# Interface chemistry of a minibinder against a bacterial sugar transport protein

The starting design was a 66-residue helical minibinder, modelled with its third helix and the following loop lying against the target, the periplasmic component of a bacterial ABC-type sugar transport system. All structures and binding outcomes here were computed, and none was measured.

Target sequence (possibly a single domain): MRTLAELVDTREPGWPLVEQMIEAATNRVEVLPAEPEDGARALVGIQVTTRSPMGAMAYRTGGLLVDHGWMRILGAGSARLPRDLARWNFPSGLPHAPRLPGAFLVADDVLGGFFAMNGGAFEGPMGNVFYFAPDTLVWEDLGRGYTDFLEFVFLGDLAKFYEGSRWAGWEEEVHRLSGDHAFSFHPFLFAASEGGIEGRSRRAVAIEELWNLHANDHRAQR

Starting design: MKAKDLSEEELEEIFERAFGGDEEARRILAEIIPDIAPGYDDPEDVLDELLPFISVESLMKLLRKR

Predicted structure:
């Protein structure tokens, strides 16, 4: 296990790149604050350097709320996103088994979709971000590494990515939702429903409940 | 050294050393990482972002198939 001092790279830090990408964003991005000790704990807890964009995210931010909070990019944790990269991925701490062996969860959305970097859990290139789609219950290769995934989050067509999954008034409803919650739909998104998303009821539940209900049961399908 | 010739035990040892910051172990992994993570231009980025999350068992399967 490397110390905080060994993980903080002052010569070639990743934060200026991430900061520039956020400044260039065409999508709505809100950077949440991190307490210094929370950033330090998150960085040590995941054992990546701040030379990387992921290490910079863990060390310098409480996470990001994207598109009114629809998508949450994990960091060190904050009042409005009370989950962090370290505790979410390693509930028992390194070197113990992660929440998803061979993967690293970096983001999620209010539909109960999850974004994870592939470390061997999925068929496909290591380092690519995979998306667990709650309407198919399958992990899909997005064909992007973490930095390219952030670029897509900041500049990409999120309306097209989530086509058919948004309802009238979703912006305000999502904005009121805490970053550790998402919506459980009835019928479930993988089941047929007349009227599409508008024909389903929804209620806020803890994101861990959706993880346990859907993604955990289908991790072997990867 | 070809990654295909490493035993699982040898690769696990190299991973543990690299995880602890051993520069020789990190250099050895940097030579094999481009084959397993072709989307990365710089192998140091994989070491900096992905190393704690790589499954050694899955890496061995990938290296053997190549």
């Amino acid at each position: 296990m490397r110390t905080l001092a060994e993980l903080v790279d002052t010569r070639e830090p990743g934060w200026p790149l991430v900061e520039q990408m956020i400044e260039a964003a065409t999508n709505r991005v809100e950077v949440l604050p991190a307490e210094p000790e929370d950033g330090a704990r998150a960085l040590v807890g995941i054992q990546v350097t701040t030379r990387s964009p992921m290490g910079a995210m863990a060390y310098r931010t409480g996470g990001l709320l994207v598109d009114h909070g629809w998508m949450r990019i994990l960091g060190a944790g904050s009042a409005r996103l009370p989950r962090d990269l370290a505790r979410w991925n390693f509930p028992s701490g390194l070197p113990h088994a992660p929440r998803l062996p061979g993967a690293f969860l970096v983001a999620d959305d209010v539909l109960g979709g999850f974004f994870a970097m592939n470390g061997g859990a999925f068929e496909g290139p290591m380092g690519n971000v995979f998306y667990f789609a709650p309407d198919t219950l399958v992990w899909e290769d997005l064909g992007r590494g973490y930095t390219d995934f952030l670029e897509f989050v900041f500049l990409g067509d999120l309306a097209k990515f989530y086509e058919g999954s948004r309802w009238a008034g979703w912006e305000e409803e999502v904005h009121r939702l805490s970053g550790d919650h998402a919506f459980s739909f009835h019928p479930f998104l993988f089941a047929a429903s007349e009227g599409g998303i508008e024909g389903r009821s929804r209620r806020a539940v803890a994101i861990e409940e959706l993880w346990n209900l859907h993604a955990n049961d289908h991790r072997a399908q990867r | 050294m070809k990654a295909k010739d490493l035993s699982e035990e040898e690769l696990e040892e190299i991973f543990e050393r690299a995880f602890g910051g051993d520069e020789e172990a990190r250099r050895i992994l940097a030579e094999i990482i481009p084959d397993i993570a072709p989307g990365y231009d710089d192998p140091e980025d994989v070491l900096d972002e992905l190393l704690p999350f790589i499954s050694v068992e899955s890496l061995m399967k990938l290296l053997r198939k190549r």

In the binder's third helix, D48 hydrogen-bonded to target T49, E49 rested on target S52, and L50 lay against target M117 and G127. Binder D42, D45 and D48 formed salt bridges with target R51. In the following loop, P52 covered target Q47 and V48, F53 met the hydrophobic target residues V48, F90 and F104, and S55 paired its backbone with that of target G119. Further out, binder F19 contacted target M1, Q47 and L94, and binder S58 hydrogen-bonded to the backbone of target G120. This design served as the first lead; all edits refer to the binder.

## 1. G20E + P52M

G20E + P52M left predicted affinity about the same, and neither edit was kept. The methionine retained proline's contact with target V48 and exchanged target Q47 for F90, a suitable neighbour for a flexible nonpolar chain. Binder G20 had only grazed target M1 and R2, and glutamate found no lasting partner.

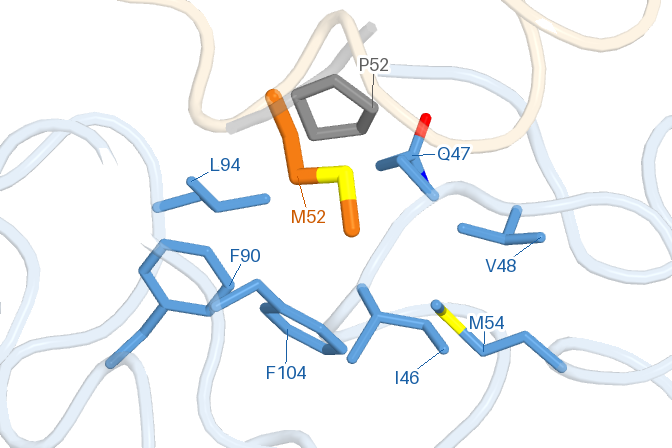
P52M is shown near target Q47, V48 and F90, with the old side chain gray, the new one orange and target residues blue. The close-ups each come from a single predicted structure, whose polar contacts are dashed; the text counts only contacts that most of the models share.

## 2. P52S + F53Q

Predicted affinity fell sharply with P52S + F53Q. Both edits put polar groups where nonpolar rings had covered the target patch around V48, F90 and F104. The design could not be placed reliably, so lost hydrophobic burial was a likely cause but only an inference.

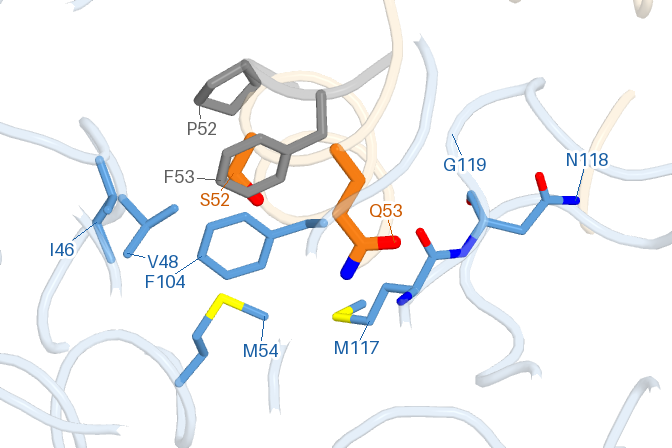
P52S + F53Q is laid onto the earlier design's pose, near target V48, M54 and F104.

## 3. Y40W + P52D

Y40W + P52D was predicted to diminish binding greatly, and no dependable complex emerged. Aspartate would have brought a charge against target Q47 and V48, where shedding its water could be costly. Tryptophan might also have been too bulky where binder Y40 had met target G127.

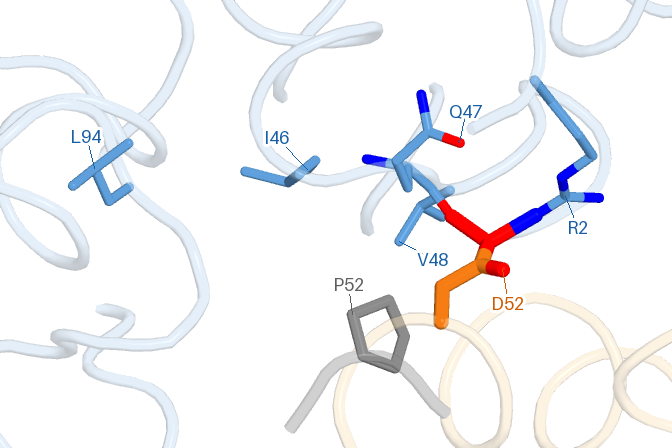
P52D is shown with target I46, Q47, V48 and L94.

## 4. F19N + G20A

With F19N + G20A, predicted affinity was essentially unchanged, and the starting design remained the current lead. Binder position 19 gave up its packing against target M1, Q47 and L94 and made a backbone hydrogen bond to target R2. Alanine, like glycine before it, only brushed target M1 and R2. The aromatic ring at position 19 therefore appeared dispensable.

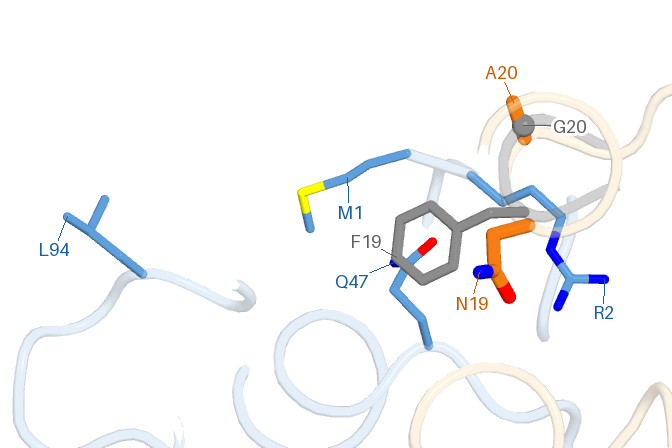
F19N + G20A is shown beside target M1, R2, Q47 and L94.

## 5. A37L + E49D

A37L + E49D brought a large fall in predicted affinity, with no trustworthy binding geometry. Aspartate kept the charge of binder E49 but may have lacked the reach to rest on target S52. Alternatively, leucine may have crowded target M126, which binder A37 had just skimmed.

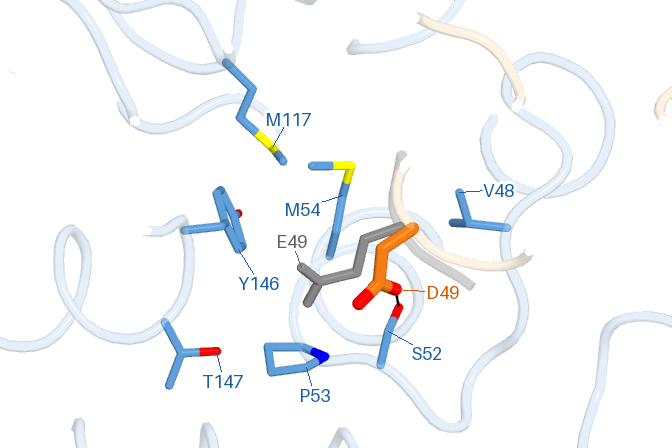
E49D is shown with target S52, P53 and M54.

## 6. F19V + L50T

Predicted affinity fell with F19V + L50T. Binder V19 traded the phenylalanine's packing for a backbone hydrogen bond to target R2, while T50 scarcely reached target M117 and G127, against which leucine had packed. Because a similar trade at position 19 was tolerated in design 4, the shorter, more polar threonine was the likelier cause.

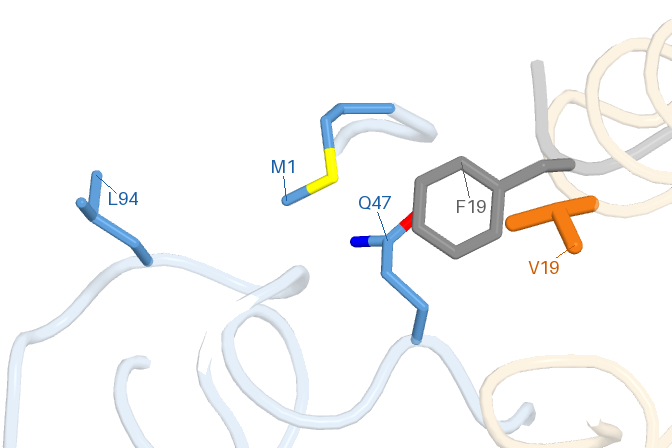
F19V is shown beside target M1, Q47 and L94.

## 7. G21E + F53L

G21E + F53L was predicted to diminish binding, and the binder's placement became uncertain. Leucine preserved hydrophobicity but lacked the broad, flat face that binder F53 had presented to target V48, F90 and F104, suggesting that shape mattered too. Binder G21 had hardly touched target R2, although replacing a loop glycine could also have strained the backbone.

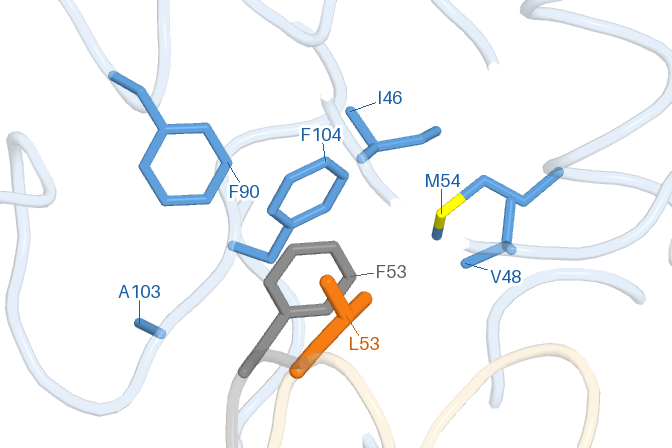
F53L is shown among target V48, F90, A103 and F104.

## 8. E49A + L50V + F53K

Predicted affinity fell steeply for E49A + L50V + F53K. The first two edits shortened side chains that had contacted target S52, M117 and G127, and the third directed a charge toward a hydrophobic patch. Any of them could have contributed, and there was no reliable structure to inspect.

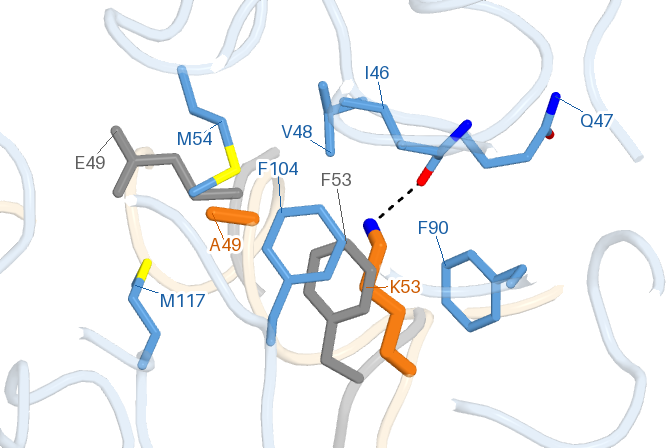
E49A + F53K is shown with target V48, M54, F90 and F104.

## 9. I36V + P52H

I36V + P52H was predicted to boost binding, and this design became the current lead. Whereas proline had covered target Q47 and V48, histidine spread across target I46, V48, F90, L94 and F104, plausibly because a flat ring suited these aliphatic and aromatic neighbours.

Binder I36 had only grazed target M126, but the smaller valine packed against it and formed a backbone-to-backbone hydrogen bond. Binder A37 and P38 also settled onto target M126 and P125, respectively. Both sites gained contacts, so neither edit could be credited alone.

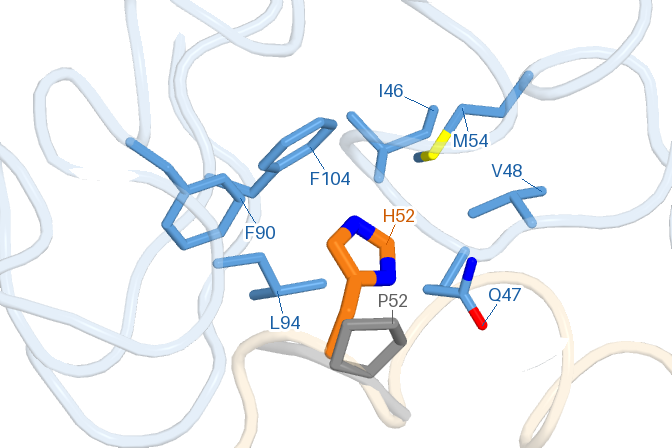
P52H is shown among target I46, V48, F90, L94 and F104.

## 10. D42E + S55H + L59M

Relative to the current lead, predicted affinity fell with D42E + S55H + L59M. Binder E42 lost the aspartate's salt bridge to target R51. Binder H55 kept the backbone bond to target G119 and added contact with target P101. Binder M59 packed more closely on target M126 than leucine had, but binder V36 lost its packing there. The new contacts may not have repaid those lost.

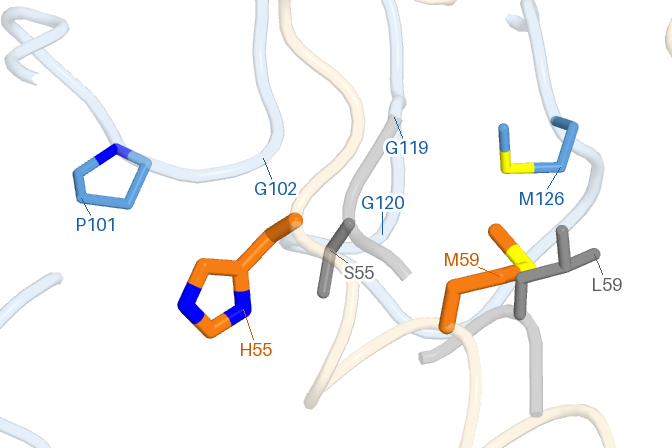
S55H + L59M is shown near target P101, G119 and M126.

## 11. A37L + S58T

A37L + S58T was predicted to diminish binding severely and gave no credible bound arrangement. In the current lead, A37 sat against target M126, and S58 lay on target G120 and hydrogen-bonded to its backbone. Neither site may have had room for added bulk. A37L had also featured in design 5, which cast suspicion on it without isolating it.

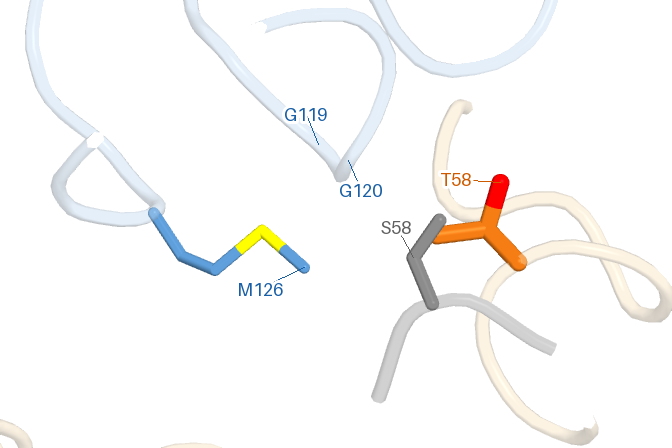
S58T is shown with target G119, G120 and M126.

## 12. R26Q + D48H

A large fall in predicted affinity followed R26Q + D48H. Glutamine removed a positive charge near target R2, which would ordinarily ease repulsion. Histidine, however, replaced a compact carboxylate at a position that hydrogen-bonded to target T49 and S52. Disruption of that network seemed the better explanation, although the complex could not be modelled with confidence.

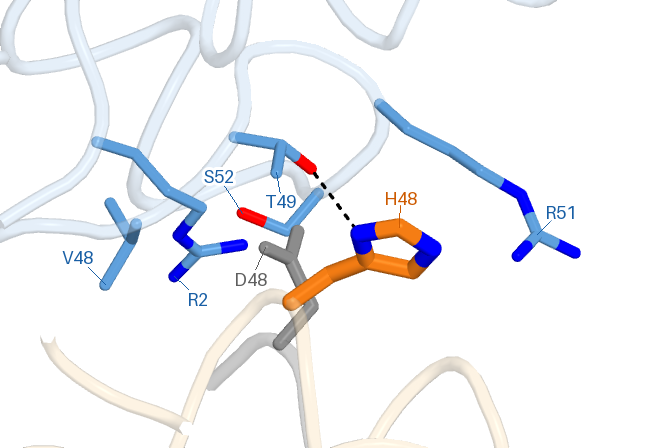
D48H is shown beside target T49, R51 and S52.

## 13. G39N + D45R

Predicted affinity rose with G39N + D45R, and both edits joined I36V + P52H in the current lead. Binder G39 had lacked a steady partner, whereas asparagine, with its polar amide, hydrogen-bonded to target N128. Neighbouring binder Y40 gained packing on target G145 and a hydrogen bond to the backbone of target Y146. Arginine gave up the salt bridge to target R51 and only brushed target P53 and T147, so better seating of the loop was a plausible source of the gain.

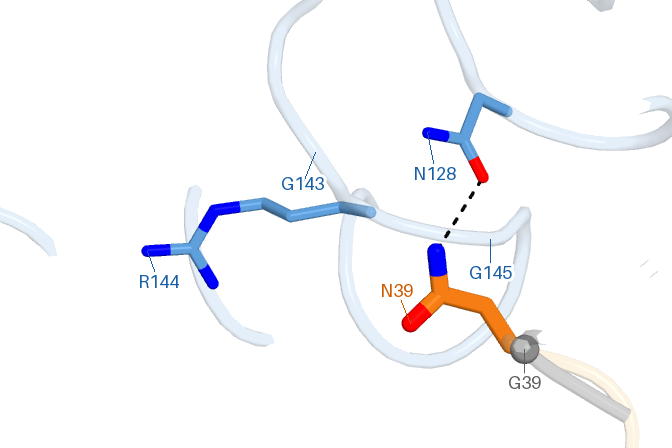
G39N is shown with target N128, G143, R144 and G145.

## 14. E44Y + H52W + F53M

E44Y + H52W + F53M sent predicted affinity far below that of the current lead and left the binding mode unresolved. In that lead, E44 formed a salt bridge with target R51, H52 contacted target I46, V48, F90 and F104, and F53 lay across target A103, F104 and M117 to G119. The edits removed the charge, enlarged one ring and abolished the other, any of which might have spoiled the fit.

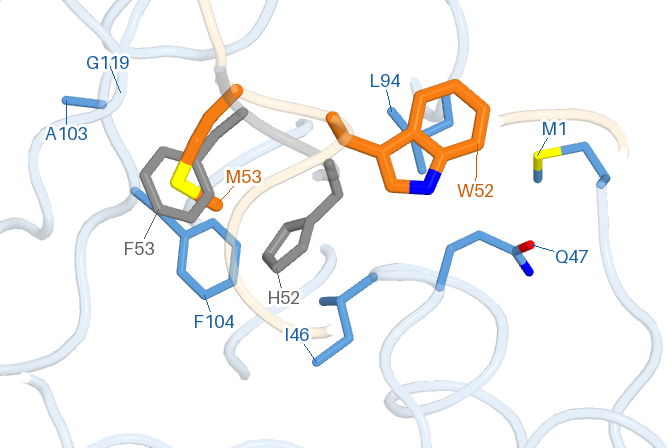
H52W + F53M is shown near target I46, L94, A103 and F104.

## 15. F19R + L47V + S58A

F19R + L47V + S58A was predicted to boost binding greatly, and all three edits were carried into the current lead. Arginine abandoned the phenylalanine's packing and only grazed target M1. Binder position 47 had no steady target contact before or after, and A58 stayed against target G120 without serine's hydrogen bond. Elsewhere, binder Y40 gained contact with target M117, and binder H52 shifted from target I46 and F104 toward Q47 and L94. These contacts did not explain so large a gain.

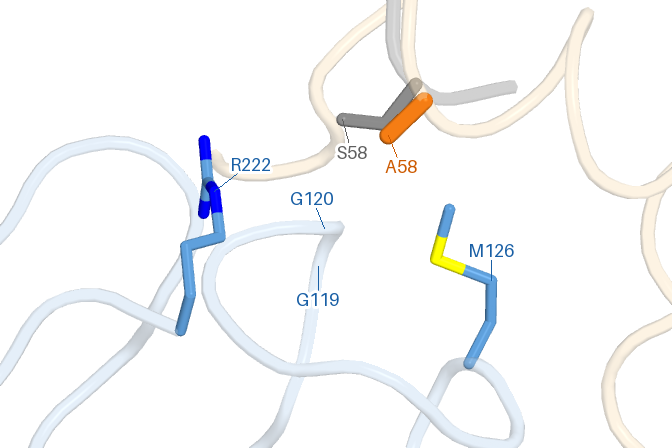
S58A is shown with target G119, G120, M126 and R222.

## 16. R45M + L50I + F53Y

Predicted affinity fell with R45M + L50I + F53Y. Methionine rested on target P53 as arginine had, and tyrosine kept the phenylalanine's target neighbours. Isoleucine, however, barely reached target M126 and G127, where leucine had packed, and binder Y40 lost contact with target M117. Branching near the backbone may have suited position 50 poorly, as in designs 6 and 8, though a cost from the other edits could not be excluded.

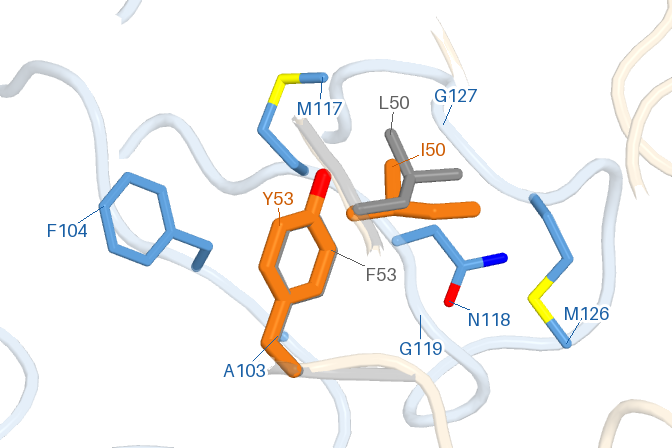
L50I + F53Y is shown among target F104, M117, M126 and G127.

## The final design and what the predictions favored

Design 15 was the best overall, with predicted affinity far above that of the start and a confidently modelled interface. It carried F19R + I36V + G39N + D45R + L47V + P52H + S58A.

Final design: MKAKDLSEEELEEIFERARGGDEEARRILAEIIPDVAPNYDDPERVVDELLHFISVEALMKLLRKR

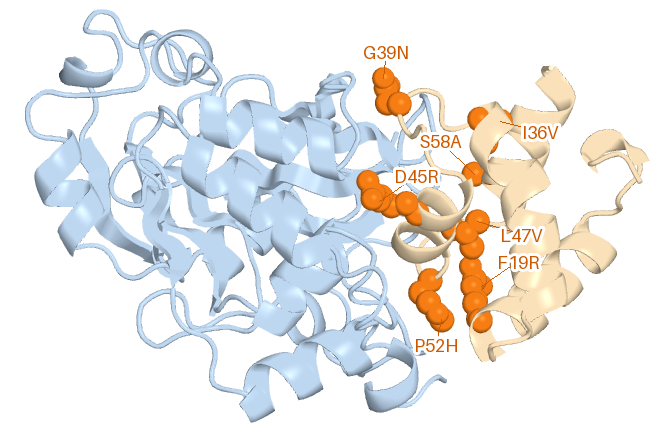
The whole final complex is shown with the target pale blue, the binder pale orange and side chains that differ from the start as orange spheres.

The predictions favored an interface carried by two binder segments, although edits always came in groups and each positional preference remained an inference. In the first, D48 hydrogen-bonded to target T49 and S52, E49 reached target S52 and M54, and L50 covered target M126 and G127. A modest ring, histidine, was favored at 52 beside target Q47 and L94, with methionine tolerated in place of the original proline. Phenylalanine was favored at 53 against the target surface around F104 and M117, followed by the backbone bond from binder S55 to target G119.

In the second segment, the predictions favored small nonpolar residues at 36 and 37 against target M126, a hydrogen-bonding amide at 39 for target N128, and tyrosine at 40. Beyond these segments, a small side chain suited binder position 58 against target G120, while the ring at binder 19 and the acid at binder 45 appeared unnecessary.

The changes to avoid, on these predictions, were added bulk at binder position 37, replacement of the aspartate at 48, shorter side chains at 49, β-branched ones at 50, serine, aspartate or tryptophan at 52, and every tested substitute for phenylalanine at 53.